# Recognizing a charged helical surface on YerC/YecD

The bacterial TrpR-like protein YerC/YecD poses a problem of mixed chemistry. At this site, acidic side chains lie among arginines, leucines and glycine-containing loops, so a binder must accommodate both signs of charge, nonpolar surface and exposed backbone. All structures and binding effects here are computed predictions, with no experimental measurement behind them.

Target sequence: MESYSSKLRSAEADALFDAILSLRSREECYRFFEDICTIAELKSIAQRWDVACKLDDGVTYQEIAQQLSASTATISRVNRCLSYGAGGYRLLLDRKRENEEGR

Starting antibody Fv: VH: QVQLVQSGPEVKKPGASVKVSCKASGYTFTRYAISWVRQAPGQGLEWLGWIYAKYGLTNYAQKFQGRVTMTTDTSTSTASMELRSLRSDDTAVYYCARDYGPVIPDTGRIAGSYFDPWGQGTLVTVSS VL: DIQMTQSPVSLSASVGDRVTITCRASQSIGLNLNWYQQKPGRAPKLLIYYASLLATGGPSRFSGRGSETEFSLTISSLQPEDFATYYCQQSYSEPWTFGQGTKLEIK

Predicted complex (target, then binder):
Amino acid sequence: MESYSSKLRSAEADALFDAILSLRSREECYRFFEDICTIAELKSIAQRWDVACKLDDGVTYQEIAQQLSASTATISRVNRCLSYGAGGYRLLLDRKRENEEGR
Amino acid sequence: QVQLVQSGPEVKKPGASVKVSCKASGYTFTRYAISWVRQAPGQGLEWLGWIYAKYGLTNYAQKFQGRVTMTTDTSTSTASMELRSLRSDDTAVYYCARDYGPVIPDTGRIAGSYFDPWGQGTLVTVSS
Amino acid sequence: DIQMTQSPVSLSASVGDRVTITCRASQSIGLNLNWYQQKPGRAPKLLIYYASLLATGGPSRFSGRGSETEFSLTISSLQPEDFATYYCQQSYSEPWTFGQGTKLEIK
């Protein structure tokens, strides 16, 4: 039973997420996302993830903007999602922290 | 393996101060805040504040502003909470907890805080 | 301050029962709601964070749901070790505040 009920749920989105869940390696991720995204789209998604990681590490907006060439608008939007969003960043960042702390 | 170990129980008279320490191990101390929460006998939980060692930032609940000071020593991974001007209704078990949610100077606390793990608790008894 | 109200205040149930505890916030808090279990004489233990995410190592019989102002914690098959008091806690706006607790007694 799913605990999270998205307002964006659709048969099309479900099918996409099932395909994503079937990816078994980083190579397969590159193959799929290179086909489904433009280069700009993939770079933008990757930048948002990197911004989320930096915010989670307590890096300041100024340092993030300089290190990643990210706009303040992008950083602020990611911060709002991290803080008040659907919990997707929270879930994966917590897994990342657990892996790093286990070293 | 992640542990918070607190100092032992305290008995104090009204008007005195108490300092409770909390030694962290098994994780990167500066990546998390430490929150302090208390529980009076038979009662619920009450948050006192947090401290974030990376930037030396604190935030105290309004009720305790002026009476509480929180500090850290990063060389020993230890957080401390001092409560001054003690009253009998300050009798409680005081917990430290690892508090997820980094704090940055630009915007302050990132929301989505949760407490995991908690220390074992320190009973502070205030009686005349 | 955001007030958190739990229901019921106490309840009794048998091993194997399905139990649901509710928590209401005095204003919308999105998904910023955590659940803790506290056994007598012990520190609280995180069960659920961000409304529905199970804490690492937490038993899968615990689940959380809800958003905005109405939340619930469900235990799908009550075990003897689930005798405890359960607290919800909002992490939307400081000061962080807790519900008053729900004491679960197992018959």
């Amino acid at each position: 039973m799913e605990s999270y009920s998205s307002k964006l749920r659709s048969a099309e989105a479900d099918a996409l997420f099932d395909a994503i869940l079937s990816l078994r390696s980083r190579e397969e991720c590159y193959r799929f996302f290179e086909d489904i995204c433009t280069i700009a789209e993939l770079k933008s998604i990757a930048q948002r993830w990197d911004v989320a990681c930096k915010l989670d590490d307590g890096v300041t907006y100024q340092e993030i903007a300089q290190q990643l060439s990210a706009s303040t608008a992008t950083i602020s939007r990611v911060n709002r999602c991290l803080s008040y969003g659907a919990g997707g960043y929270r879930l994966l960042l917590d897994r990342k922290r657990e892996n790093e702390e286990g070293r | 393996q992640v542990q918070l170990v607190q100092s032992g129980p305290e008995v104090k008279k009204p008007g005195a101060s108490v300092k409770v320490s909390c030694k962290a191990s098994g994780y990167t101390f500066t990546r998390y805040a430490i929150s302090w929460v208390r529980q009076a006998p038979g009662q619920g939980l009450e948050w006192l504040g947090w401290i974030y060692a990376k930037y030396g930032l604190t935030n105290y609940a309004q009720k305790f502003q002026g009476r509480v000071t929180m500090t850290t020593d990063t060389s020993t991974s230890t957080a401390s909470m001092e409560l001054r001007s003690l009253r009998s209704d300050d009798t409680a078990v005081y917990y430290c907890a690892r508090d997820y949610g980094p704090v940055i100077p630009d915007t302050g606390r990132i929301a989505g805080s949760y407490f995991d793990p908690w220390g074992q608790g320190t009973l502070v008894t205030v009686s005349s | 301050d955001i007030q958190m109200t739990q229901s019921p205040v106490s309840l009794s149930a048998s091993v194997g029962d399905r139990v649901t505890i509710t928590c209401r916030a005095s204003q919308s808090i999105g998904l910023n709601l955590n659940w803790y279990q506290q056994k007598p004489g012990r520190a609280p233990k995180l069960l659920i964070y961000y409304a529905s995410l199970l804490a690492t190592g937490g038993p899968s019989r615990f689940s959380g749901r809800g958003s905005e102002t109405e939340f619930s914690l469900t235990i799908s098959s009550l075990q003897p070790e689930d005798f405890a008091t359960y607290y919800c806690q909002q992490s939307y706006s400081e000061p962080w505040t807790f519900g008053q607790g729900t004491k679960l007694e197992i018959k």

Numbering is sequential along each chain. Binder residues are labelled heavy-chain or light-chain, and the residues they contact belong to the target. Each candidate is compared with the parent sequence, the best design so far.

## Candidate 1

Heavy-chain p.Tyr27Phe and p.Tyr100Ile replace rings resting on target Glu101 and Arg97, respectively. My read of the prediction is probably no real difference in affinity, so the parent sequence stays. Both replacements only graze the target, while heavy-chain Asp116 pairs with Arg103. Neither tyrosine seems essential.

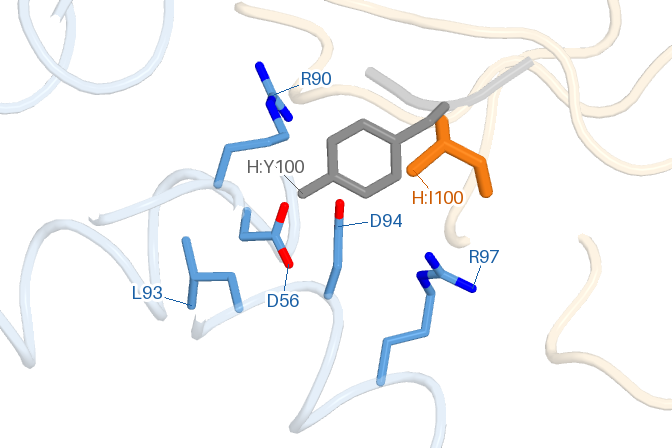
Heavy-chain p.Tyr100Ile near target Asp94 and Arg97, with old side chains gray, new ones orange and target residues blue throughout the close-ups. Dashes in these pictures mark polar contacts in a single prediction; the discussion ignores those that don't recur across predictions.

## Candidate 2

The binder is changed by light-chain p.Tyr49Arg, at a framework hydrogen bond to target Asp94, and p.Thr56Tyr, at a CDR-L2 hydrogen bond to Glu98. What follows for predicted binding is enhancement, and both mutations are carried forward. Arg49 forms a salt bridge with Asp94, and Tyr56 lies against Glu98 and Arg103. Charge pairing and broader packing could each contribute.

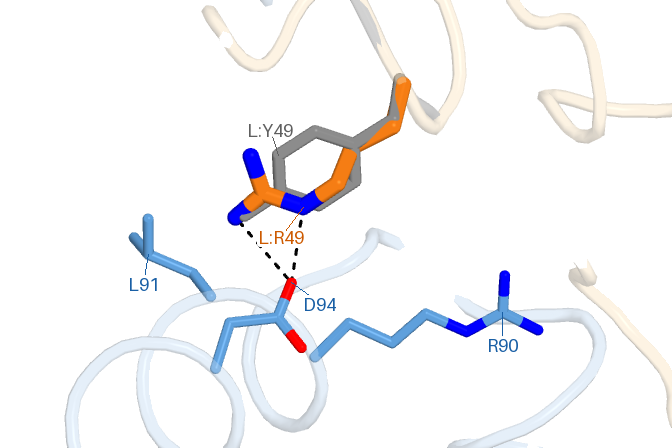
Light-chain p.Tyr49Arg with target Arg90, Leu91 and Asp94.

## Candidate 3

Light-chain p.Leu31Phe alters a contact with target Tyr4 and Ala86. Light-chain p.Tyr50Leu replaces a ring that covers Gly85 to Gly87 and Arg90 and hydrogen-bonds to the Gly85 backbone. The predicted affinity trails that of the parent sequence, which stays. Phe31 keeps both partners, but Leu50 retains only Arg90. A flat ring with a hydroxyl plausibly suits this exposed backbone better than a branched chain.

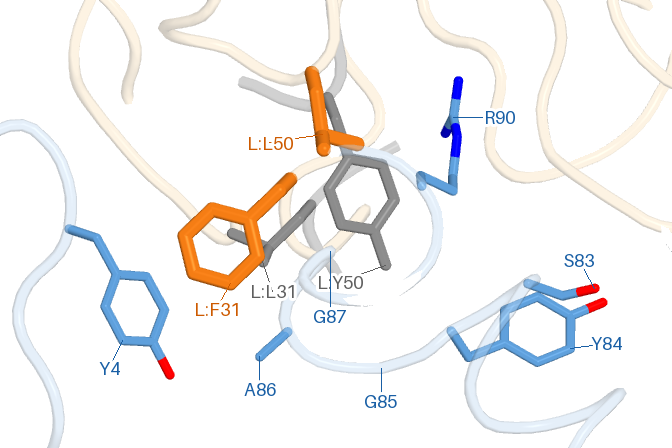
Light-chain p.Tyr50Leu and p.Leu31Phe with target Tyr4, Gly85 to Gly87 and Arg90.

## Candidate 4

Heavy-chain p.Tyr114Ala removes a CDR-H3 hydrogen bond to target Asp94. I read the prediction as a probable gain in affinity, and the mutation is kept. Ala114 makes no lasting contact, but heavy-chain Ile104 now reaches Leu55, Ala111 reaches Leu82, and Tyr100 gains a backbone hydrogen bond with Arg97. Removing bulk may let the loop settle, while light-chain Arg49 still satisfies Asp94.

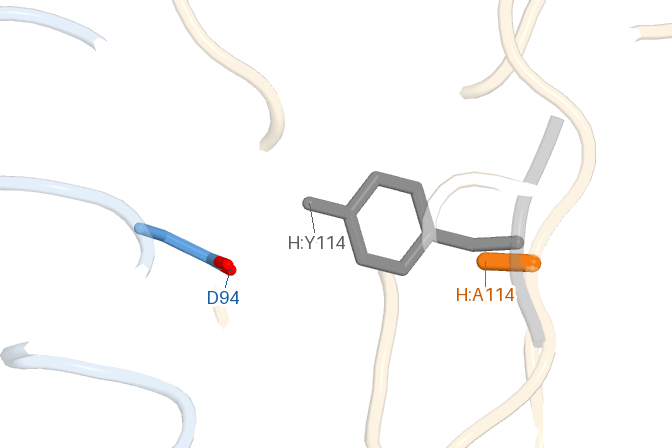
Heavy-chain p.Tyr114Ala with target Asp94.

## Candidate 5

Heavy-chain p.Arg31Tyr, p.Pro105Asn and p.Gly112Trp alter, respectively, a salt bridge to target Asp57, packing on Gly58 and Thr60, and a faint contact with Ser83. Light-chain p.Leu53Tyr alters packing on Arg90 and Leu91. What follows in the prediction is severe impairment, and the parent sequence stands. No reliable bound arrangement emerges, so contacts cannot identify the cause.

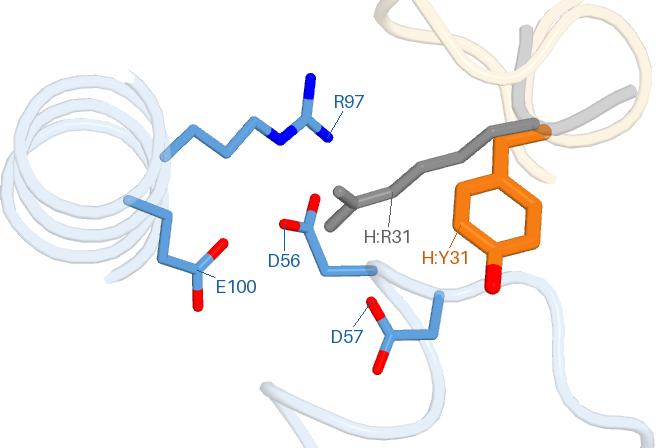
Heavy-chain p.Arg31Tyr, overlaid on the parent pose, near target Asp57 and Arg97.

## Candidate 6

Heavy-chain p.Tyr55Arg replaces a ring grazing target Gly58 and Thr60, and light-chain p.Leu53Met changes the contact with Arg90 and Leu91. The computed affinity roughly equals that of the parent sequence, so neither is kept. Arg55 pairs with Glu63 and bonds to the Gly58 backbone, while Met53 keeps the leucine's partners. An exposed salt bridge may barely repay the cost of displacing water.

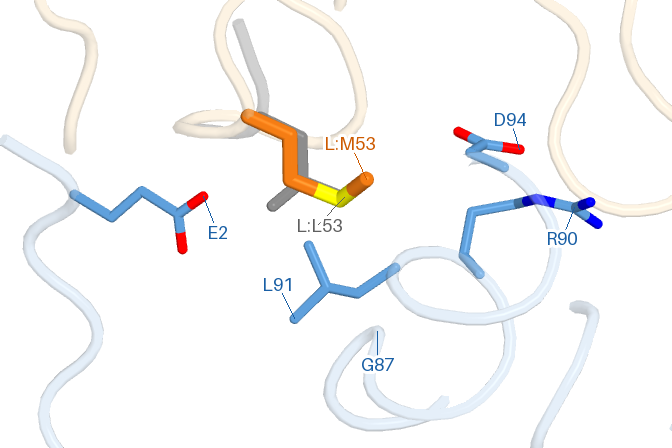
Light-chain p.Leu53Met with target Arg90 and Leu91.

## Candidate 7

Heavy-chain p.Tyr32Phe, p.Tyr55Arg and p.Ala111Arg change residues touching target Arg97, Gly58 and Thr60, and Leu82 and Ser83, respectively. Light-chain p.Tyr50Ser replaces the ring over Gly85 and Gly87. My read is probably a large loss in predicted affinity, and all four are dropped. Phe32 loses a hydrogen bond, Ser50 leaves the loop uncovered, and Arg111 shifts from Leu82 to Tyr84. Heavy-chain Ile104 also loses Leu55 and Asn79, suggesting disrupted packing with several possible causes.

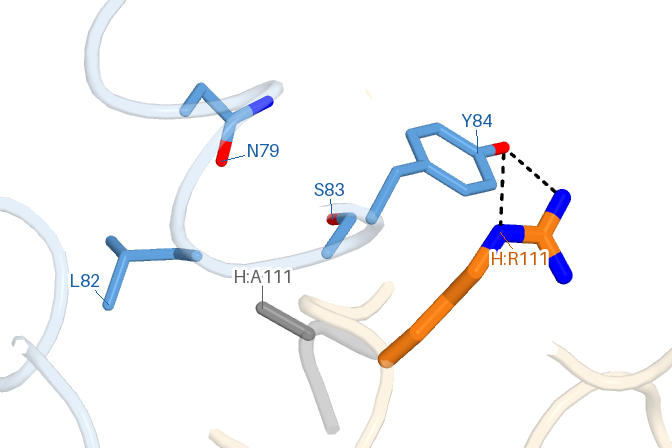
Heavy-chain p.Ala111Arg with target Leu82, Ser83 and Tyr84.

## Candidate 8

Heavy-chain p.Arg31Leu, p.Tyr52Phe and p.Tyr100Lys change residues that pair with target Asp57, graze Gly58, and touch Asp94 and Arg97, respectively. Light-chain p.Tyr92Ser removes a ring from Tyr84. No net effect on binding is predicted, and the parent sequence stays. Leu31 rests on Asp57, Phe52 and Ser92 lack stable contacts, and Lys100 approaches the like-charged Arg103. A new salt bridge from heavy-chain Arg98 to Glu101 may compensate.

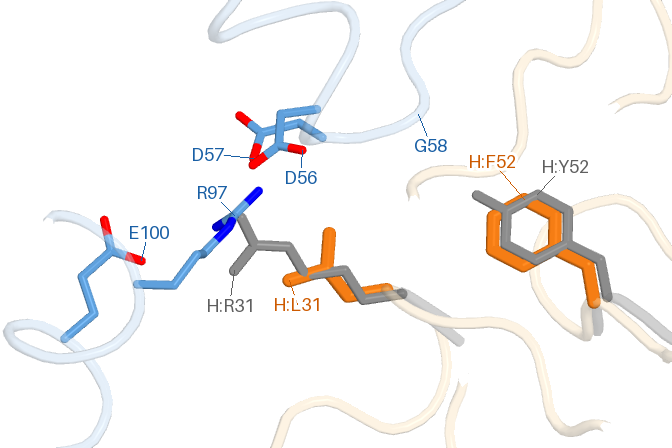
Heavy-chain p.Arg31Leu and p.Tyr52Phe near target Asp57, Gly58 and Arg97.

## Candidate 9

Heavy-chain p.Gly112Asn adds a side chain beside target Ser83, and light-chain p.Leu31Ile alters packing on Tyr4 and Ala86. Light-chain p.Arg49Tyr and p.Tyr56Thr restore the original residues facing Asp94 and Glu98. The expected affinity falls far below that of the parent sequence, which remains. The complex cannot be modelled with confidence. With heavy-chain Tyr114 already gone, losing Arg49 may leave Asp94 poorly satisfied, though this is conjecture.

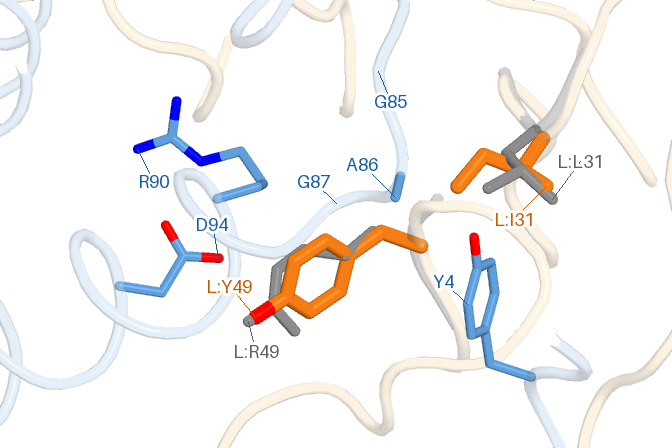
Light-chain p.Leu31Ile and p.Arg49Tyr, overlaid on the parent pose, near target Tyr4, Ala86 and Asp94.

## Candidate 10

Light-chain p.Leu53Phe changes the contact with target Arg90 and Leu91, and p.Tyr56Gly removes the ring on Glu98 and Arg103. I read the predicted affinity as probably unchanged, and neither is kept. Phe53 adds Gly87 to its partners, while Gly56 scarcely reaches Glu98. Either the effects cancel or Tyr56 contributes little.

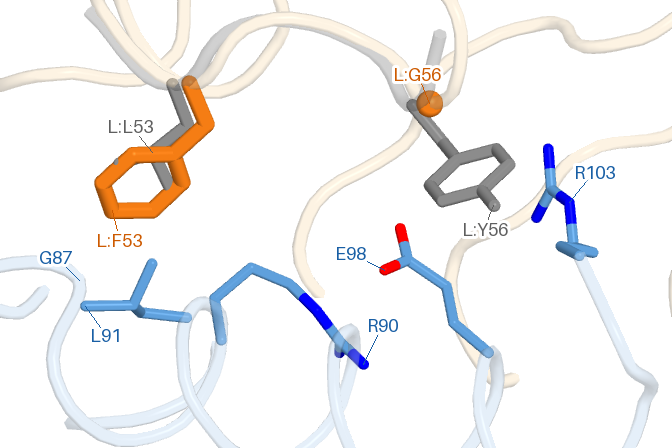
Light-chain p.Leu53Phe and p.Tyr56Gly with target Gly87, Leu91, Glu98 and Arg103.

## Candidate 11

Heavy-chain p.Ile104Glu places a charge against target Leu55 and Asn79. Light-chain p.Ser52Pro, p.Leu53Phe and p.Tyr92Pro alter contacts with Ser3, Arg90 and Leu91, and Tyr84, respectively. What follows for modelled binding is major impairment, so the parent sequence stays. Glu104 loses Leu55, Pro52 loses Ser3, and heavy-chain Ala111 leaves Leu82 and Ser83. A carboxylate probably suits the leucine surface poorly, although the prolines could also distort their loops.

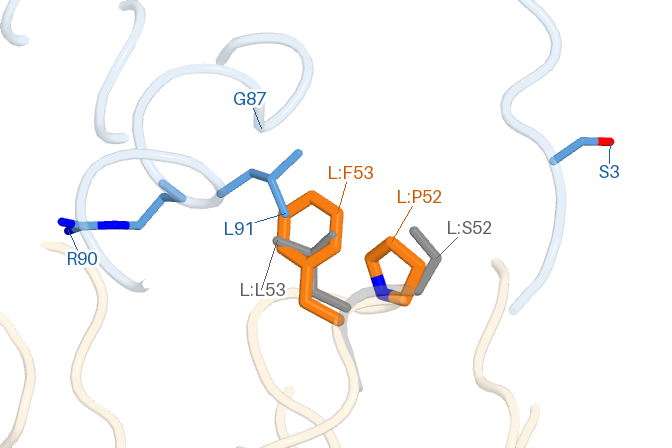
Light-chain p.Leu53Phe and p.Ser52Pro near target Ser3, Gly87 and Leu91.

## Candidate 12

Heavy-chain p.Tyr52Trp and p.Tyr55Arg replace rings grazing target Gly58, and p.Tyr100Asn replaces one on Asp94 and Arg97. Light-chain p.Leu53Met again alters packing on Arg90 and Leu91. The predicted affinity exceeds that of the parent sequence, and all four are carried forward. Trp52 rests on Gly58, Arg55 pairs with Glu63, and Asn100 keeps the backbone hydrogen bond with Arg97. Since Arg55 and Met53 were neutral together, the gain probably involves Trp52, Asn100 or the combination.

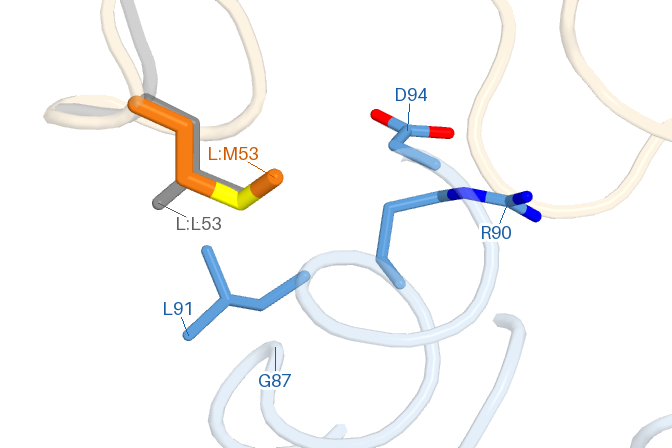
Light-chain p.Leu53Met with target Gly87, Arg90 and Leu91.

## Candidate 13

Heavy-chain p.Tyr32Asp replaces a ring that lies on target Arg97 and hydrogen-bonds to Glu101, while p.Gly112Leu adds bulk beside Ser83. My read is a probable loss in predicted affinity, and both are dropped. Asp32 pairs with Arg97 and Leu112 reaches Ser83 and Arg90, but light-chain Leu31 loses Tyr4 and Ala86. The new contacts may come at the expense of the wider fit.

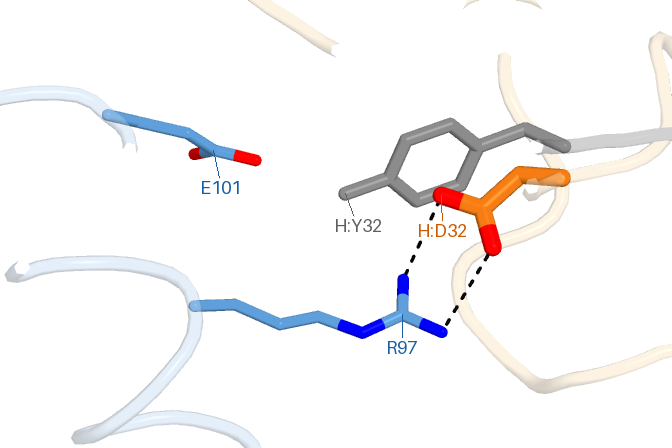
Heavy-chain p.Tyr32Asp with target Arg97 and Glu101.

## Candidate 14

The binder is changed by heavy-chain p.Ala111Pro, where alanine sits against target Leu82 and Ser83. Severe impairment of binding is predicted, and the parent sequence stands. Pro111 trades Leu82 for Tyr84, as arginine did, and heavy-chain Ile104 loses Asn79. This lone mutation suggests that the loop needs alanine's compact shape or its backbone freedom.

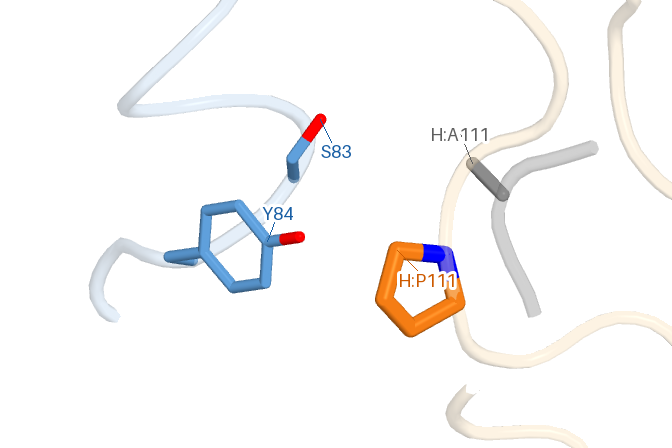
Heavy-chain p.Ala111Pro near target Ser83 and Tyr84, with the parent overlaid on the new pose.

## Candidate 15

Heavy-chain p.Gly112Tyr adds a ring near target Ser83, and light-chain p.Tyr56Phe removes a hydroxyl by Glu98 and Arg103. The computed affinity trails that of the parent sequence, so neither is kept. Phe56 retains its partners. Tyr112 reaches Leu82 and Arg90, while light-chain Arg49 and Met53 lose their packing on Arg90, which suggests crowding.

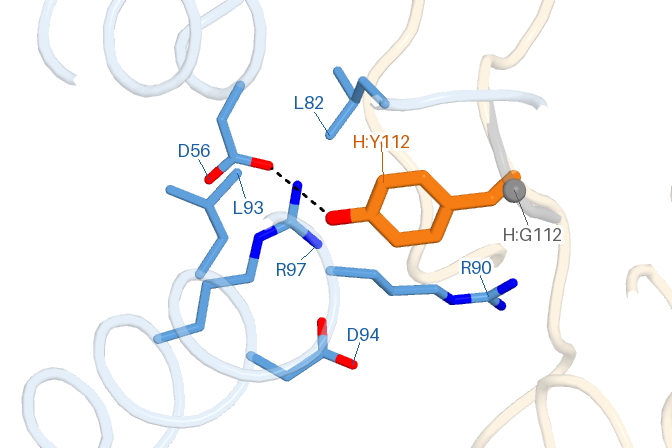
Heavy-chain p.Gly112Tyr with target Leu82 and Arg90.

## Candidate 16

Heavy-chain p.Arg55Tyr and light-chain p.Arg49Tyr remove salt bridges to target Glu63 and Asp94. Light-chain p.Met53Leu and p.Tyr56Thr restore the original residues facing Leu91 and Glu98. I read the prediction as probably a large loss in affinity, and the parent sequence stays. No dependable pose emerges to explain it, although candidate 9 shares both this result and the reversions at light-chain 49 and 56.

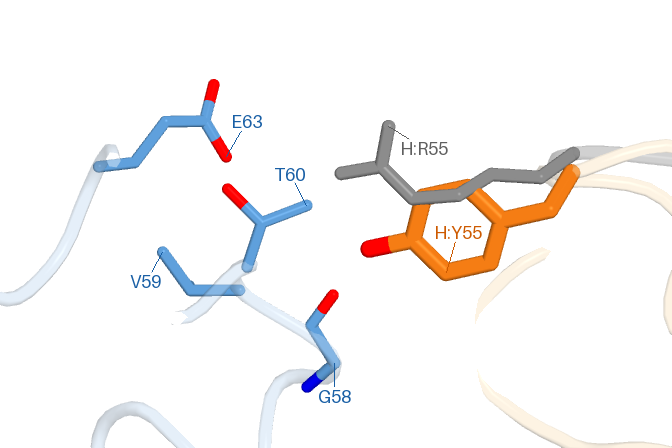
Heavy-chain p.Arg55Tyr, overlaid on the parent pose, near target Gly58 and Glu63.

## Candidate 17

Heavy-chain p.Trp52Tyr and p.Arg55Asn change the partners of target Gly58 and Glu63. Light-chain p.Met53Ile and p.Tyr56Thr alter contacts with Arg90 and Leu91, and Glu98 and Arg103. What follows for predicted binding is major impairment, and none is kept. Tyr52 only grazes Gly58, Asn55 disengages, Ile53 loses Arg90, and Thr56 hydrogen-bonds to Glu98 but misses Arg103. Several modest losses probably accumulate.

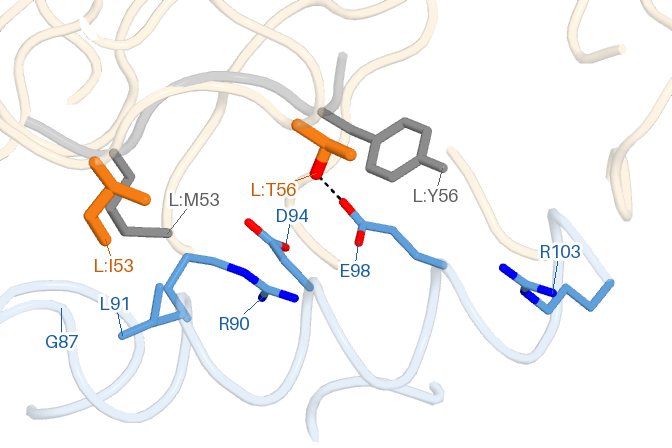
Light-chain p.Met53Ile and p.Tyr56Thr near target Arg90, Leu91, Glu98 and Arg103.

## What the predictions favor

Candidate 12 is the best design overall, with a confidently modelled interface and predicted binding far better than at the start. It carries heavy-chain Trp52, Arg55, Asn100 and Ala114, and light-chain Arg49, Met53 and Tyr56.

Final sequence: VH: QVQLVQSGPEVKKPGASVKVSCKASGYTFTRYAISWVRQAPGQGLEWLGWIWAKRGLTNYAQKFQGRVTMTTDTSTSTASMELRSLRSDDTAVYYCARDNGPVIPDTGRIAGSAFDPWGQGTLVTVSS VL: DIQMTQSPVSLSASVGDRVTITCRASQSIGLNLNWYQQKPGRAPKLLIRYASMLAYGGPSRFSGRGSETEFSLTISSLQPEDFATYYCQQSYSEPWTFGQGTKLEIK

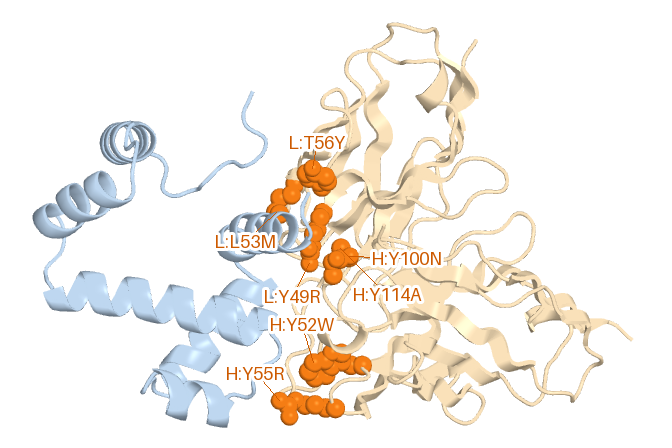
The final complex, with target pale blue, binder pale orange and side chains that differ from the start as orange spheres.

The predictions favor arginines facing the target's acids, notably light-chain Arg49 at Asp94, with heavy-chain Arg31, Arg55 and Arg98 pairing elsewhere. An added salt bridge does not guarantee a gain, however. Rings appear to suit the glycine-containing loops: light-chain Tyr50 over Gly85 to Gly87, and heavy-chain Trp52 on Gly58. Nonpolar side chains cover the leucines, with heavy-chain Ile104 on Leu55 and light-chain Met53 on Leu91.

In CDR-H3, the predictions favor small residues at heavy-chain 111, 112 and 114, although only the two alanines are supported by single mutations. They disfavor proline at heavy-chain 111. On the evidence of combined mutations, they also argue against any added side chain at heavy-chain 112, a carboxylate at heavy-chain 104, loss of light-chain Tyr50, and reverting light-chain 49 and 56 together.